# Refining a minibinder against a Mycobacterium avium regulator

The starting design is a helical minibinder of 68 residues that lays its first and third helices against a transcriptional regulator from the Mycobacterium avium complex. Every structure and outcome described here is a model prediction, not an experimental result.

Target sequence: MEFWPTAAIRSALQGGDIATWKRIAGALKRDPYGRTARQVEEVLEGTRPYGIAKALWEVLERARTHLEANERAEVARHVRLLIDRSGLAPQEFASRIGVTAEELDGYLDGSTSPTAALMIRIRRLSDRFVKVKSARSAEAN

Starting design: SSESEDVFDLFDMYDKAKNTGDKKLMDDFIAAGKRVIRKYPGHFADPNDVLTRTIRRQIREIERLRAQ

Predicted starting complex, target first:
């Protein structure tokens, strides 16, 4: 965990200290929405970075893009699990939660994610159809 | 690759070449350093830029070690 005053970040972006540059880059990769990331944004606010400042800005942007894509992919896996557990075809599932098939496809491929409220609706629909399947199995016995 | 990837890869290559003394790693670093300077000519045109000075100093240092 790296703790720098903002002035130290500014100094590092203007001076030549490779070890500090590597430590900043590492902190940005580990925590792209953390304190060091906010300090880099503050130092570079309203400027067009070049040299090492541009390189560190690129590290931050790439780390954020990667993190957000991973988060959407995890949501997508959860949505697919809930659809699979329901036993419904995806098109029918989309209709029952009030979205288009295209919108649901976006959730499943990770290009978008449902709102938190929509995730609750998705979970409740999945739970409801799991119960229906269980009741039908019990009746057949 | 992006400028950030090229720059930080160079720093890692420098460390490995210097720490091991391996002549192949020295040659690889020198070639890569010169390539990065050519790849971003508007950026490396200013001899007073701190990143430019750092990379050129590293190239000269490894060239000296390689010649021994």
């Amino acid at each position: 965990m790296e703790f720098w005053p903002t002035a130290a970040i500014r100094s590092a972006l203007q001076g030549g200290d490779i070890a500090t540059w590597k430590r900043i880059a590492g902190a940005l990769k580990r925590d792209p929405y953390g304190r060091t990331a906010r300090q880099v944004e503050e130092v570079l606010e309203g400027t067009r970075p070049y040299g090492i400042a541009k390189a560190l800005w690129e590290v931050l942007e790439r780390a954020r893009t990667h993190l957000e894509a991973n988060e959407r992919a995890e949501v997508a896996r959860h949505v697919r699990l809930l659809i699979d557990r329901s036993g419904l075809a995806p098109q029918e599932f989309a209709s029952r939660i009030g979205v288009t098939a295209e919108e649901l496809d976006g959730y499943l491929d990770g290009s978008t994610s449902p709102t938190a409220a929509l995730m609750i609706r998705i979970r409740r629909l999945s739970d409801r159809f799991v119960k229906v399947k269980s009741a039908r199995s019990a009746e057949a016995n | 690759s992006s400028e950030s990837e090229d720059v930080f890869d160079l720093f890692d290559m420098y460390d490995k070449a210097k720490n091991t003394g391996d002549k192949k790693l020295m040659d690889d670093f020198i070639a890569a350093g010169k390539r990065v300077i050519r790849k971003y000519p508007g950026h490396f045109a200013d001899p007073n830029d701190v990143l430019t000075r750092t990379i050129r100093r590293q190239i000269r240092e490894i060239e000296r070690l390689r010649a021994q």

On the binder's first helix, F8 sits among target W21, K22, A25, I52, L56 and V59, while F11 covers target I18, W21 and K22. The binder's third helix adds V50 against target G15 and W21, L51 against target G51 and I52, and T54 against target I18. Salt bridges flank this largely nonpolar patch: binder E3 pairs with target K54, binder E5 with target R62, and binder D12 and D15 with target K22.

Each candidate is made from, and compared with, the best design so far, called the parent. Swaps always refer to binder residues.

## Candidate 1: S2A

Binder S2 lies just ahead of the first helix and only grazes target E58 and R62.

The predicted consequence for complex formation is essentially nil, and the parent stays. Alanine makes no lasting contact with the target, so the serine hydroxyl probably contributes little in this design.

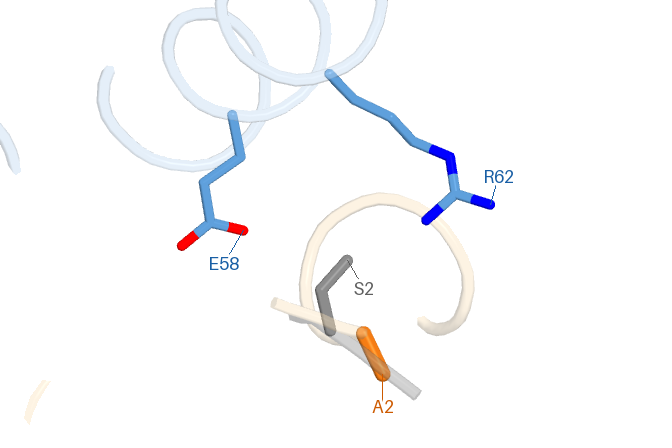
S2A near target E58 and R62, with the old side chain in gray, the new one in orange and target residues in blue. Here and below, any dashes link polar atoms that lie close in one sampled model; some don't hold up in repeat predictions, and the text doesn't count them.

## Candidate 2: S4H

Binder S4, near the start of the first helix, rests against target A55 and E58 and forms a backbone hydrogen bond with E58.

Per the model, binding moves downward, and the swap is dropped. Histidine keeps those contacts, reaches target V59 and adds a hydrogen bond to E58. More contacts need not mean a better fit: the ring may be too bulky where the two helices come so close.

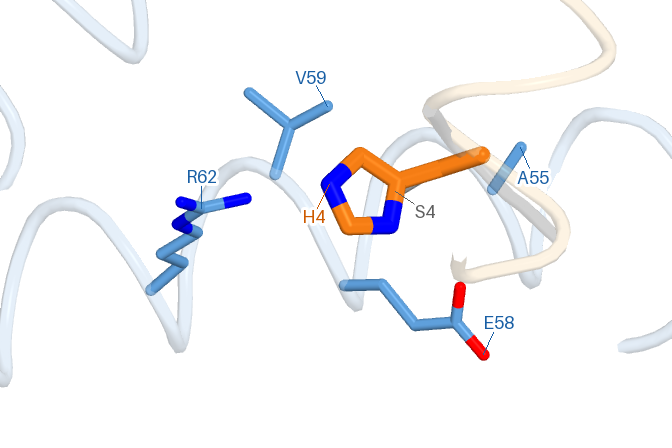
S4H beside target A55, E58, V59 and R62.

## Candidate 3: E5D and H43Y

Binder E5 lies along target R62 and forms a salt bridge with it. Binder H43, in a loop, touches target Y50 and G51 and hydrogen-bonds to the G51 backbone.

Swapping in both is predicted to leave an equally good binder, so the parent stands. The shorter D5 keeps the salt bridge, while Y43 trades the histidine's contacts for target K54 and A55. Binder S2 gains a hydrogen bond to target R62, and binder E3 leans on target E58 but loses its bridge to K54. These gains and losses may cancel.

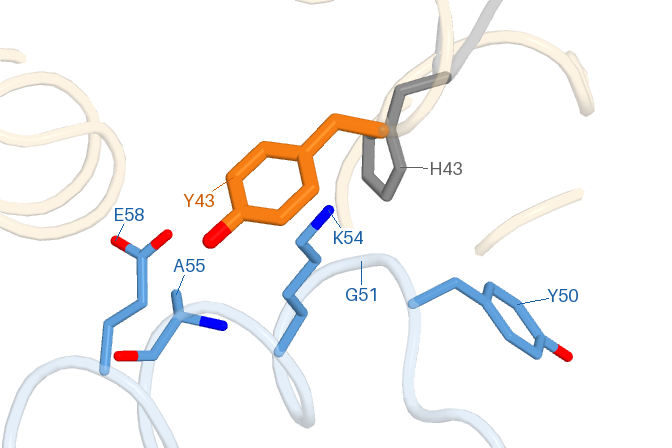
H43Y with target Y50, G51, K54, A55 and E58.

## Candidate 4: S4G

This swap removes the side chain of binder S4, which lies against target A55 and E58.

The modelled consequence is a gain in binding, and this candidate becomes the parent. Glycine retains the backbone hydrogen bond to target E58, and binder V7 now reaches target A55. Removing the side chain plausibly lets the helix settle closer.

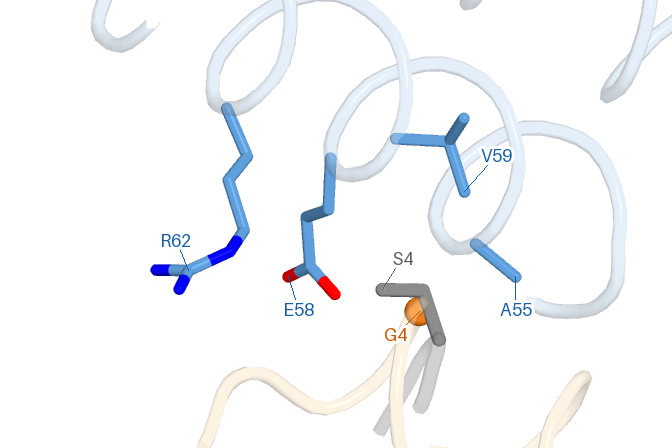
S4G opposite target A55, E58, V59 and R62.

## Candidate 5: V50W

Binder V50, on the third helix, fits against target G15 and W21.

Predicted binding falls sharply, and valine stays. Tryptophan touches the same residues and adds a hydrogen bond to the backbone of target Q14. The likely problem is size, since a space suited to valine may not take an indole ring without strain.

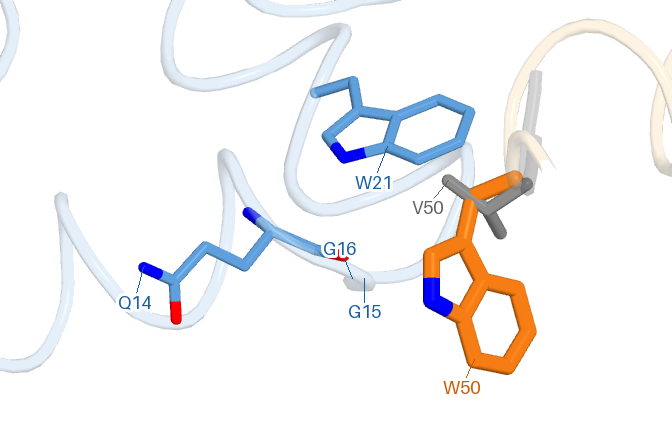
V50W with target Q14, G15, G16 and W21.

## Candidate 6: D49S

Binder D49, in the loop before the third helix, only brushes target Y50 and G51.

Swapping in serine is expected to give a weaker binder, so it is not kept. S49 still skims target Y50, and such faint contacts do not explain the loss. Aspartate may instead help stabilize the start of the binder's own helix.

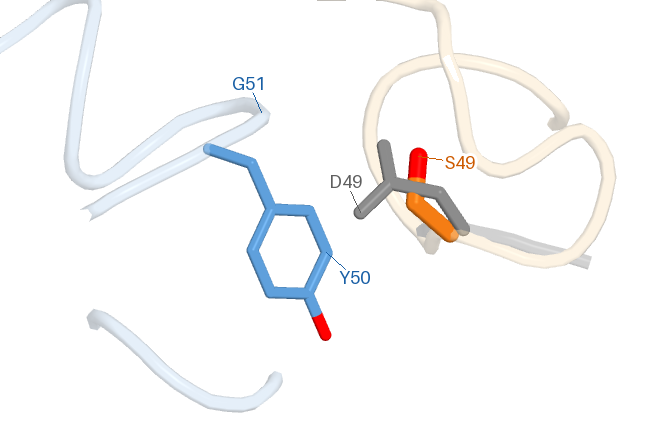
D49S near target Y50 and G51.

## Candidate 7: Q58L and I62M

Both positions lie on the binder's third helix. Q58 makes glancing contact with target I18, and I62 has no consistent contact with the target.

The pair brings a predicted gain, and both swaps pass into the new parent. L58 rests firmly on target I18, whereas M62 stays clear of the target. Binder Y14 also meets target I18, binder T54 shifts from I18 to target W21, and binder R57 hydrogen-bonds to the backbone of target G16. Better nonpolar cover for I18 is a plausible cause, although neither swap is tested alone.

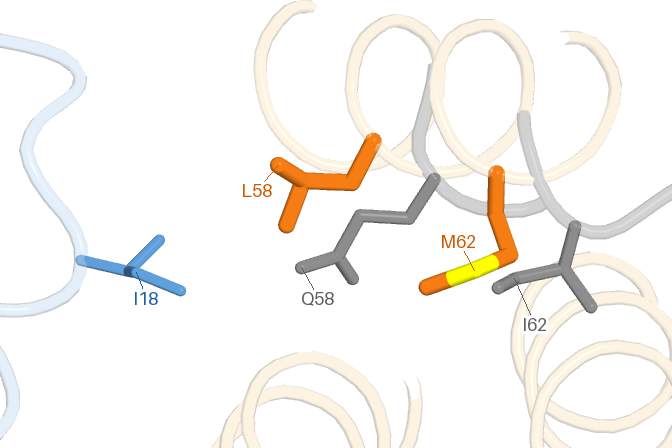
Q58L and I62M, shown with target I18.

## Candidate 8: L58W

In the parent, binder L58 lies directly against target I18.

Per the model, binding drops steeply, and leucine is retained. Tryptophan still touches I18, but binder Y14 loses target I18, binder T54 loses target W21, and binder R57 loses its hydrogen bond to target G16. The large ring probably props this part of the interface open.

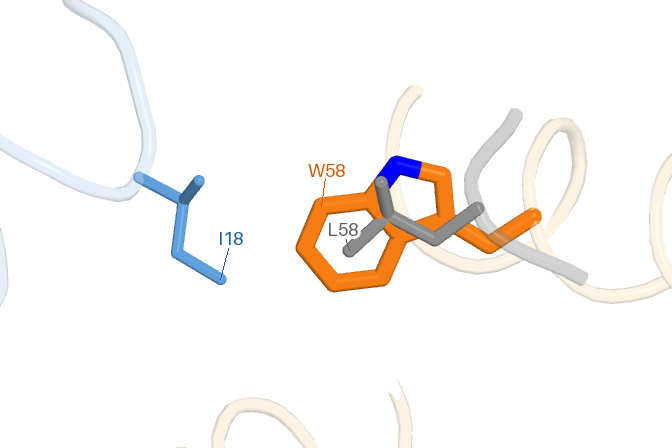
L58W beside target I18.

## Candidate 9: G4L and F11V

Binder G4 forms the backbone hydrogen bond with target E58, and binder F11 spans target I18, W21 and K22.

Together the swaps are predicted to make a far weaker binder, and both are discarded. The model cannot place this candidate reliably, so its contacts are unknown. Leucine may crowd position 4 and valine may leave a gap at position 11, but their effects cannot be separated.

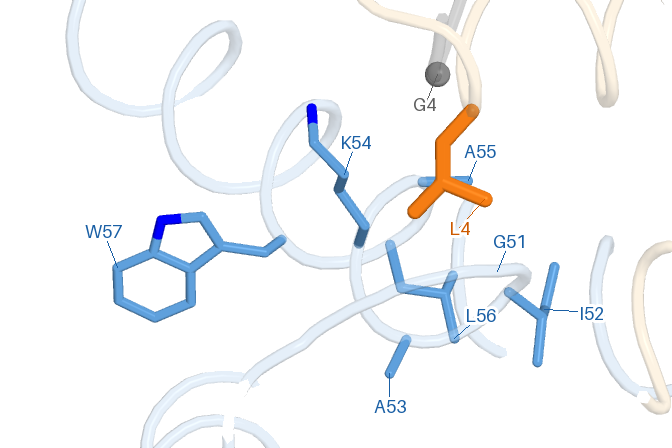
G4L, laid onto the parent's pose, with target residues G51 through W57.

## Candidate 10: G4S

Serine returns in place of binder G4, whose contact is the backbone hydrogen bond with target E58.

The computed consequence for binding is no real difference, and glycine stays. S4 keeps that bond and touches target A55 and E58. Meanwhile binder V7 and F8 lose target A55, and binder E3 loses a backbone hydrogen bond that it makes with target E58 in the parent. Glycine's earlier advantage evidently depends on context, and either small residue serves here.

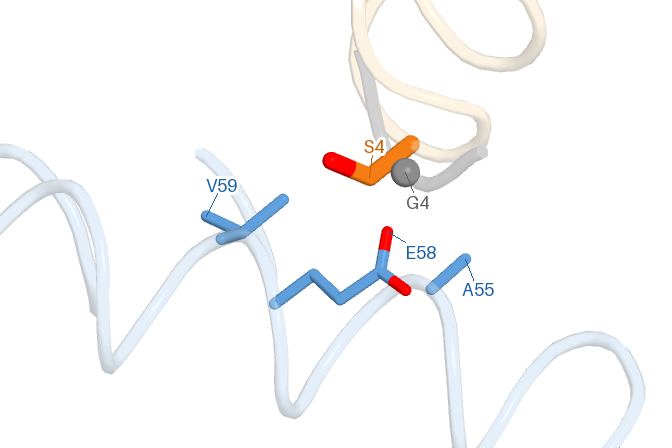
G4S with target A55, E58 and V59.

## Candidate 11: E3Q and F8L

Binder E3 forms a salt bridge with target K54 and a backbone hydrogen bond with target E58, whose like charge lies close by. Binder F8 fills the nonpolar patch running from target W21 to V59.

Modelled binding moves downward, and the parent is unchanged. Q3 keeps the hydrogen bond and touches target A55 but gives up the salt bridge. L8 reaches only target A25 and V59. Binder V7 loses target A55, while binder V50 gains target Q14. An underfilled patch is the likeliest reason, though the lost bridge may contribute.

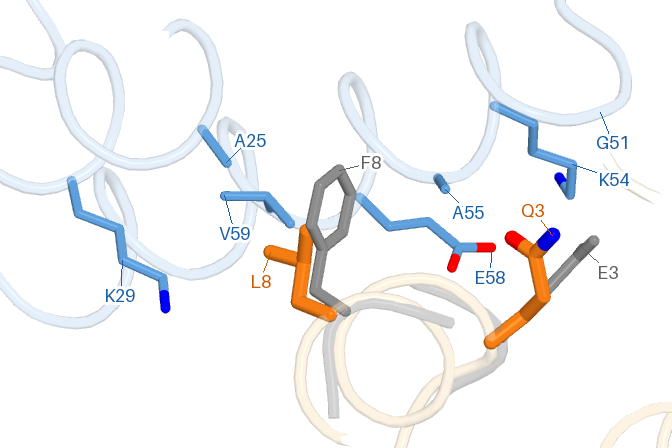
F8L and E3Q with target A25, K29, G51, K54, A55, E58 and V59.

## Candidate 12: E5R and D49A

Binder E5 pairs with target R62, and binder D49 rests against target Y50 in this parent.

Swapping in both is expected to weaken binding, and neither is kept. R5 puts a positive charge beside target R62, and A49 falls out of contact. Binder E3 now lies against target K54, which binder H43 no longer touches. Repulsion is a natural explanation, but replacing D49 alone is already unfavorable in candidate 6, so both swaps may matter.

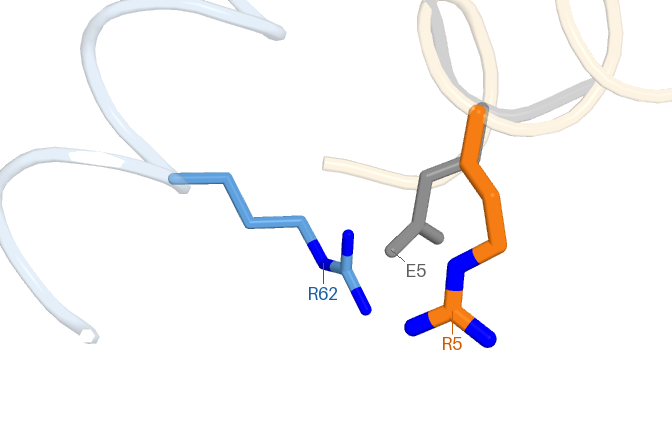
E5R next to target R62.

## Candidate 13: G4I and E5D

Binder G4 hydrogen-bonds through the backbone to target E58, and its neighbor E5 bridges to target R62.

The predicted consequence is a loss, so the parent remains. I4 finds no stable contact, and D5 touches R62 without a salt bridge. Binder E3 loses its links to target K54 and E58, while binder T54 regains target I18. Since E5D appears without net harm in candidate 3, suspicion falls on the branched isoleucine, which may push the helix end away.

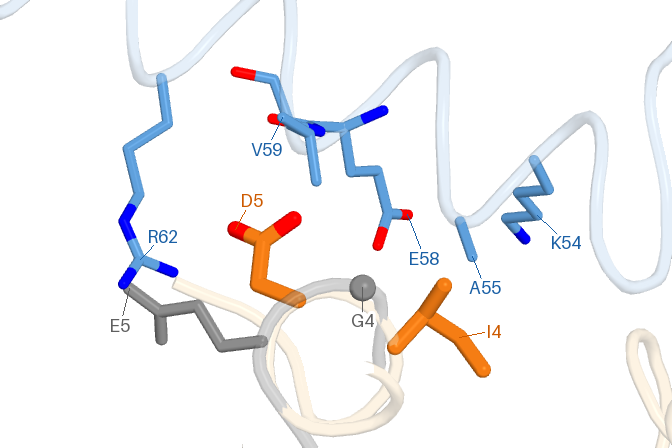
G4I and E5D with target K54, A55, E58, V59 and R62.

## Candidate 14: E3Y and G4D

Binder E3 and G4 both form backbone hydrogen bonds with target E58, and E3 also pairs with target K54.

Per the model, binding moves upward, and both swaps enter the new parent. Y3 lies across target K54, A55 and E58 and hydrogen-bonds to the backbone of target G51. D4 keeps its backbone bond, touches target A55, E58 and V59, and forms a salt bridge with target R62. Binder S2 also hydrogen-bonds to R62, while binder V7 loses target A55.

The ring's broad contact and the new bridge apparently outweigh the lost K54 pairing and the like charge of target E58 near D4. The credit belongs to the pair.

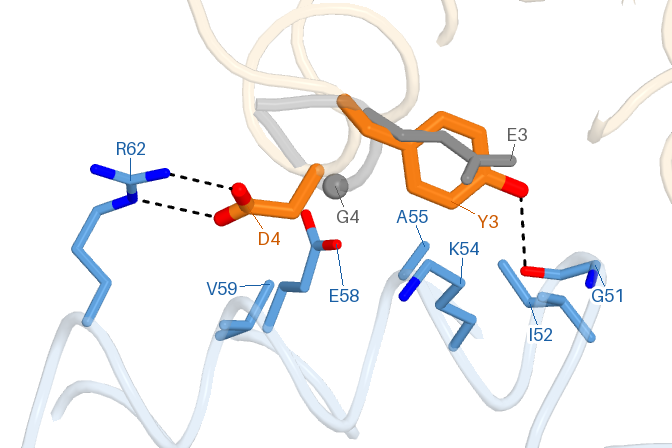
E3Y and G4D among target G51, I52, K54, A55, E58, V59 and R62.

## Candidate 15: S1M and D46N

Binder S1, at the chain's tip, and D46, in a loop, make no sustained contact with the target.

Swapping in both leaves predicted binding about the same, and the parent stays. Neither new residue engages the target, which probably explains the indifference.

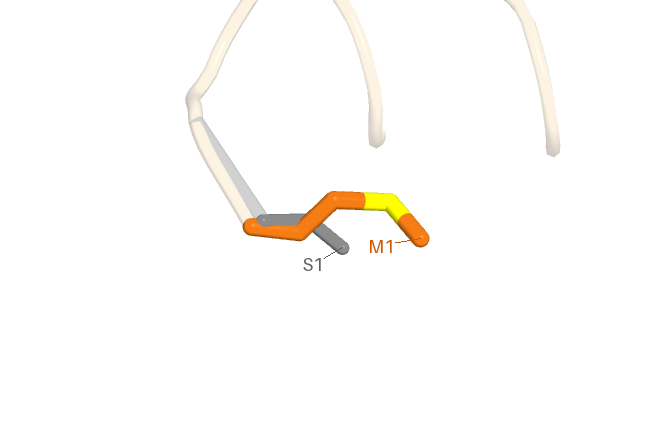
S1M, with no target residue near enough to be drawn.

## Candidate 16: F11L

Binder F11 lies against target I18, W21 and K22.

The modelled effect on binding is negligible, and phenylalanine is kept. L11 holds I18 and K22 but loses W21, and binder R57 loses its hydrogen bond to target G16. Leucine seems to supply enough nonpolar surface here.

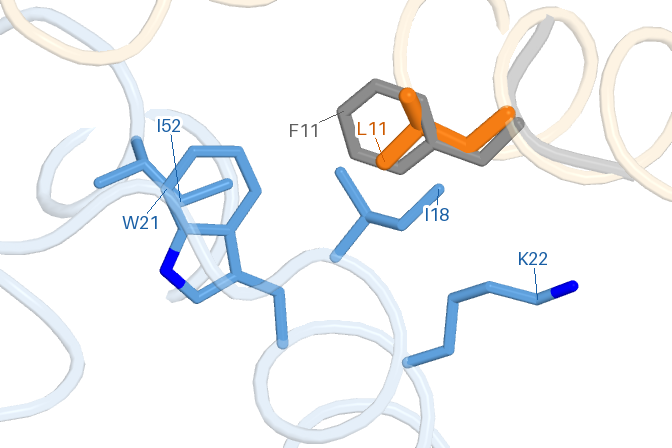
F11L with target I18, W21, K22 and I52.

## The resulting design

The best design is candidate 14, which differs from the start by E3Y, S4D, Q58L and I62M. It is predicted to bind far better than the starting design, and its interface is modelled with confidence.

Final sequence: SSYDEDVFDLFDMYDKAKNTGDKKLMDDFIAAGKRVIRKYPGHFADPNDVLTRTIRRLIREMERLRAQ

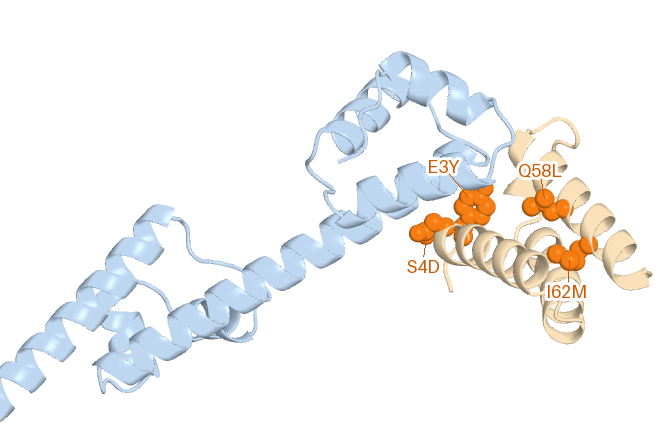
The final complex, with the target in pale blue, the binder in pale orange and side chains that differ from the start as orange spheres.

## What this target wants from a binder

The predictions favor a closely fitted nonpolar core around target I18, W21 and I52. Binder position 8 appears to need phenylalanine's reach, although leucine is tried there only alongside another swap. Position 11 accepts phenylalanine or leucine. Valine at 50 and leucine at 58 suit the third helix, supported by binder Y14, L51 and T54.

Along the target helix bearing K54, A55 and E58, the predictions favor tyrosine at binder position 3 together with aspartate at 4. Glycine and serine also fit position 4. The best design presents acidic side chains to target R62 and K22, though binder D12 and D15, which pair with K22, are never varied. It also keeps binder D49, whose role remains unclear.

The changes to avoid are tryptophan at binder position 50 or 58, bulky residues at 4, replacement of D49 and, probably, a positive charge facing target R62. Throughout, the predictions favor side chains that fit the available space over those that merely add contacts.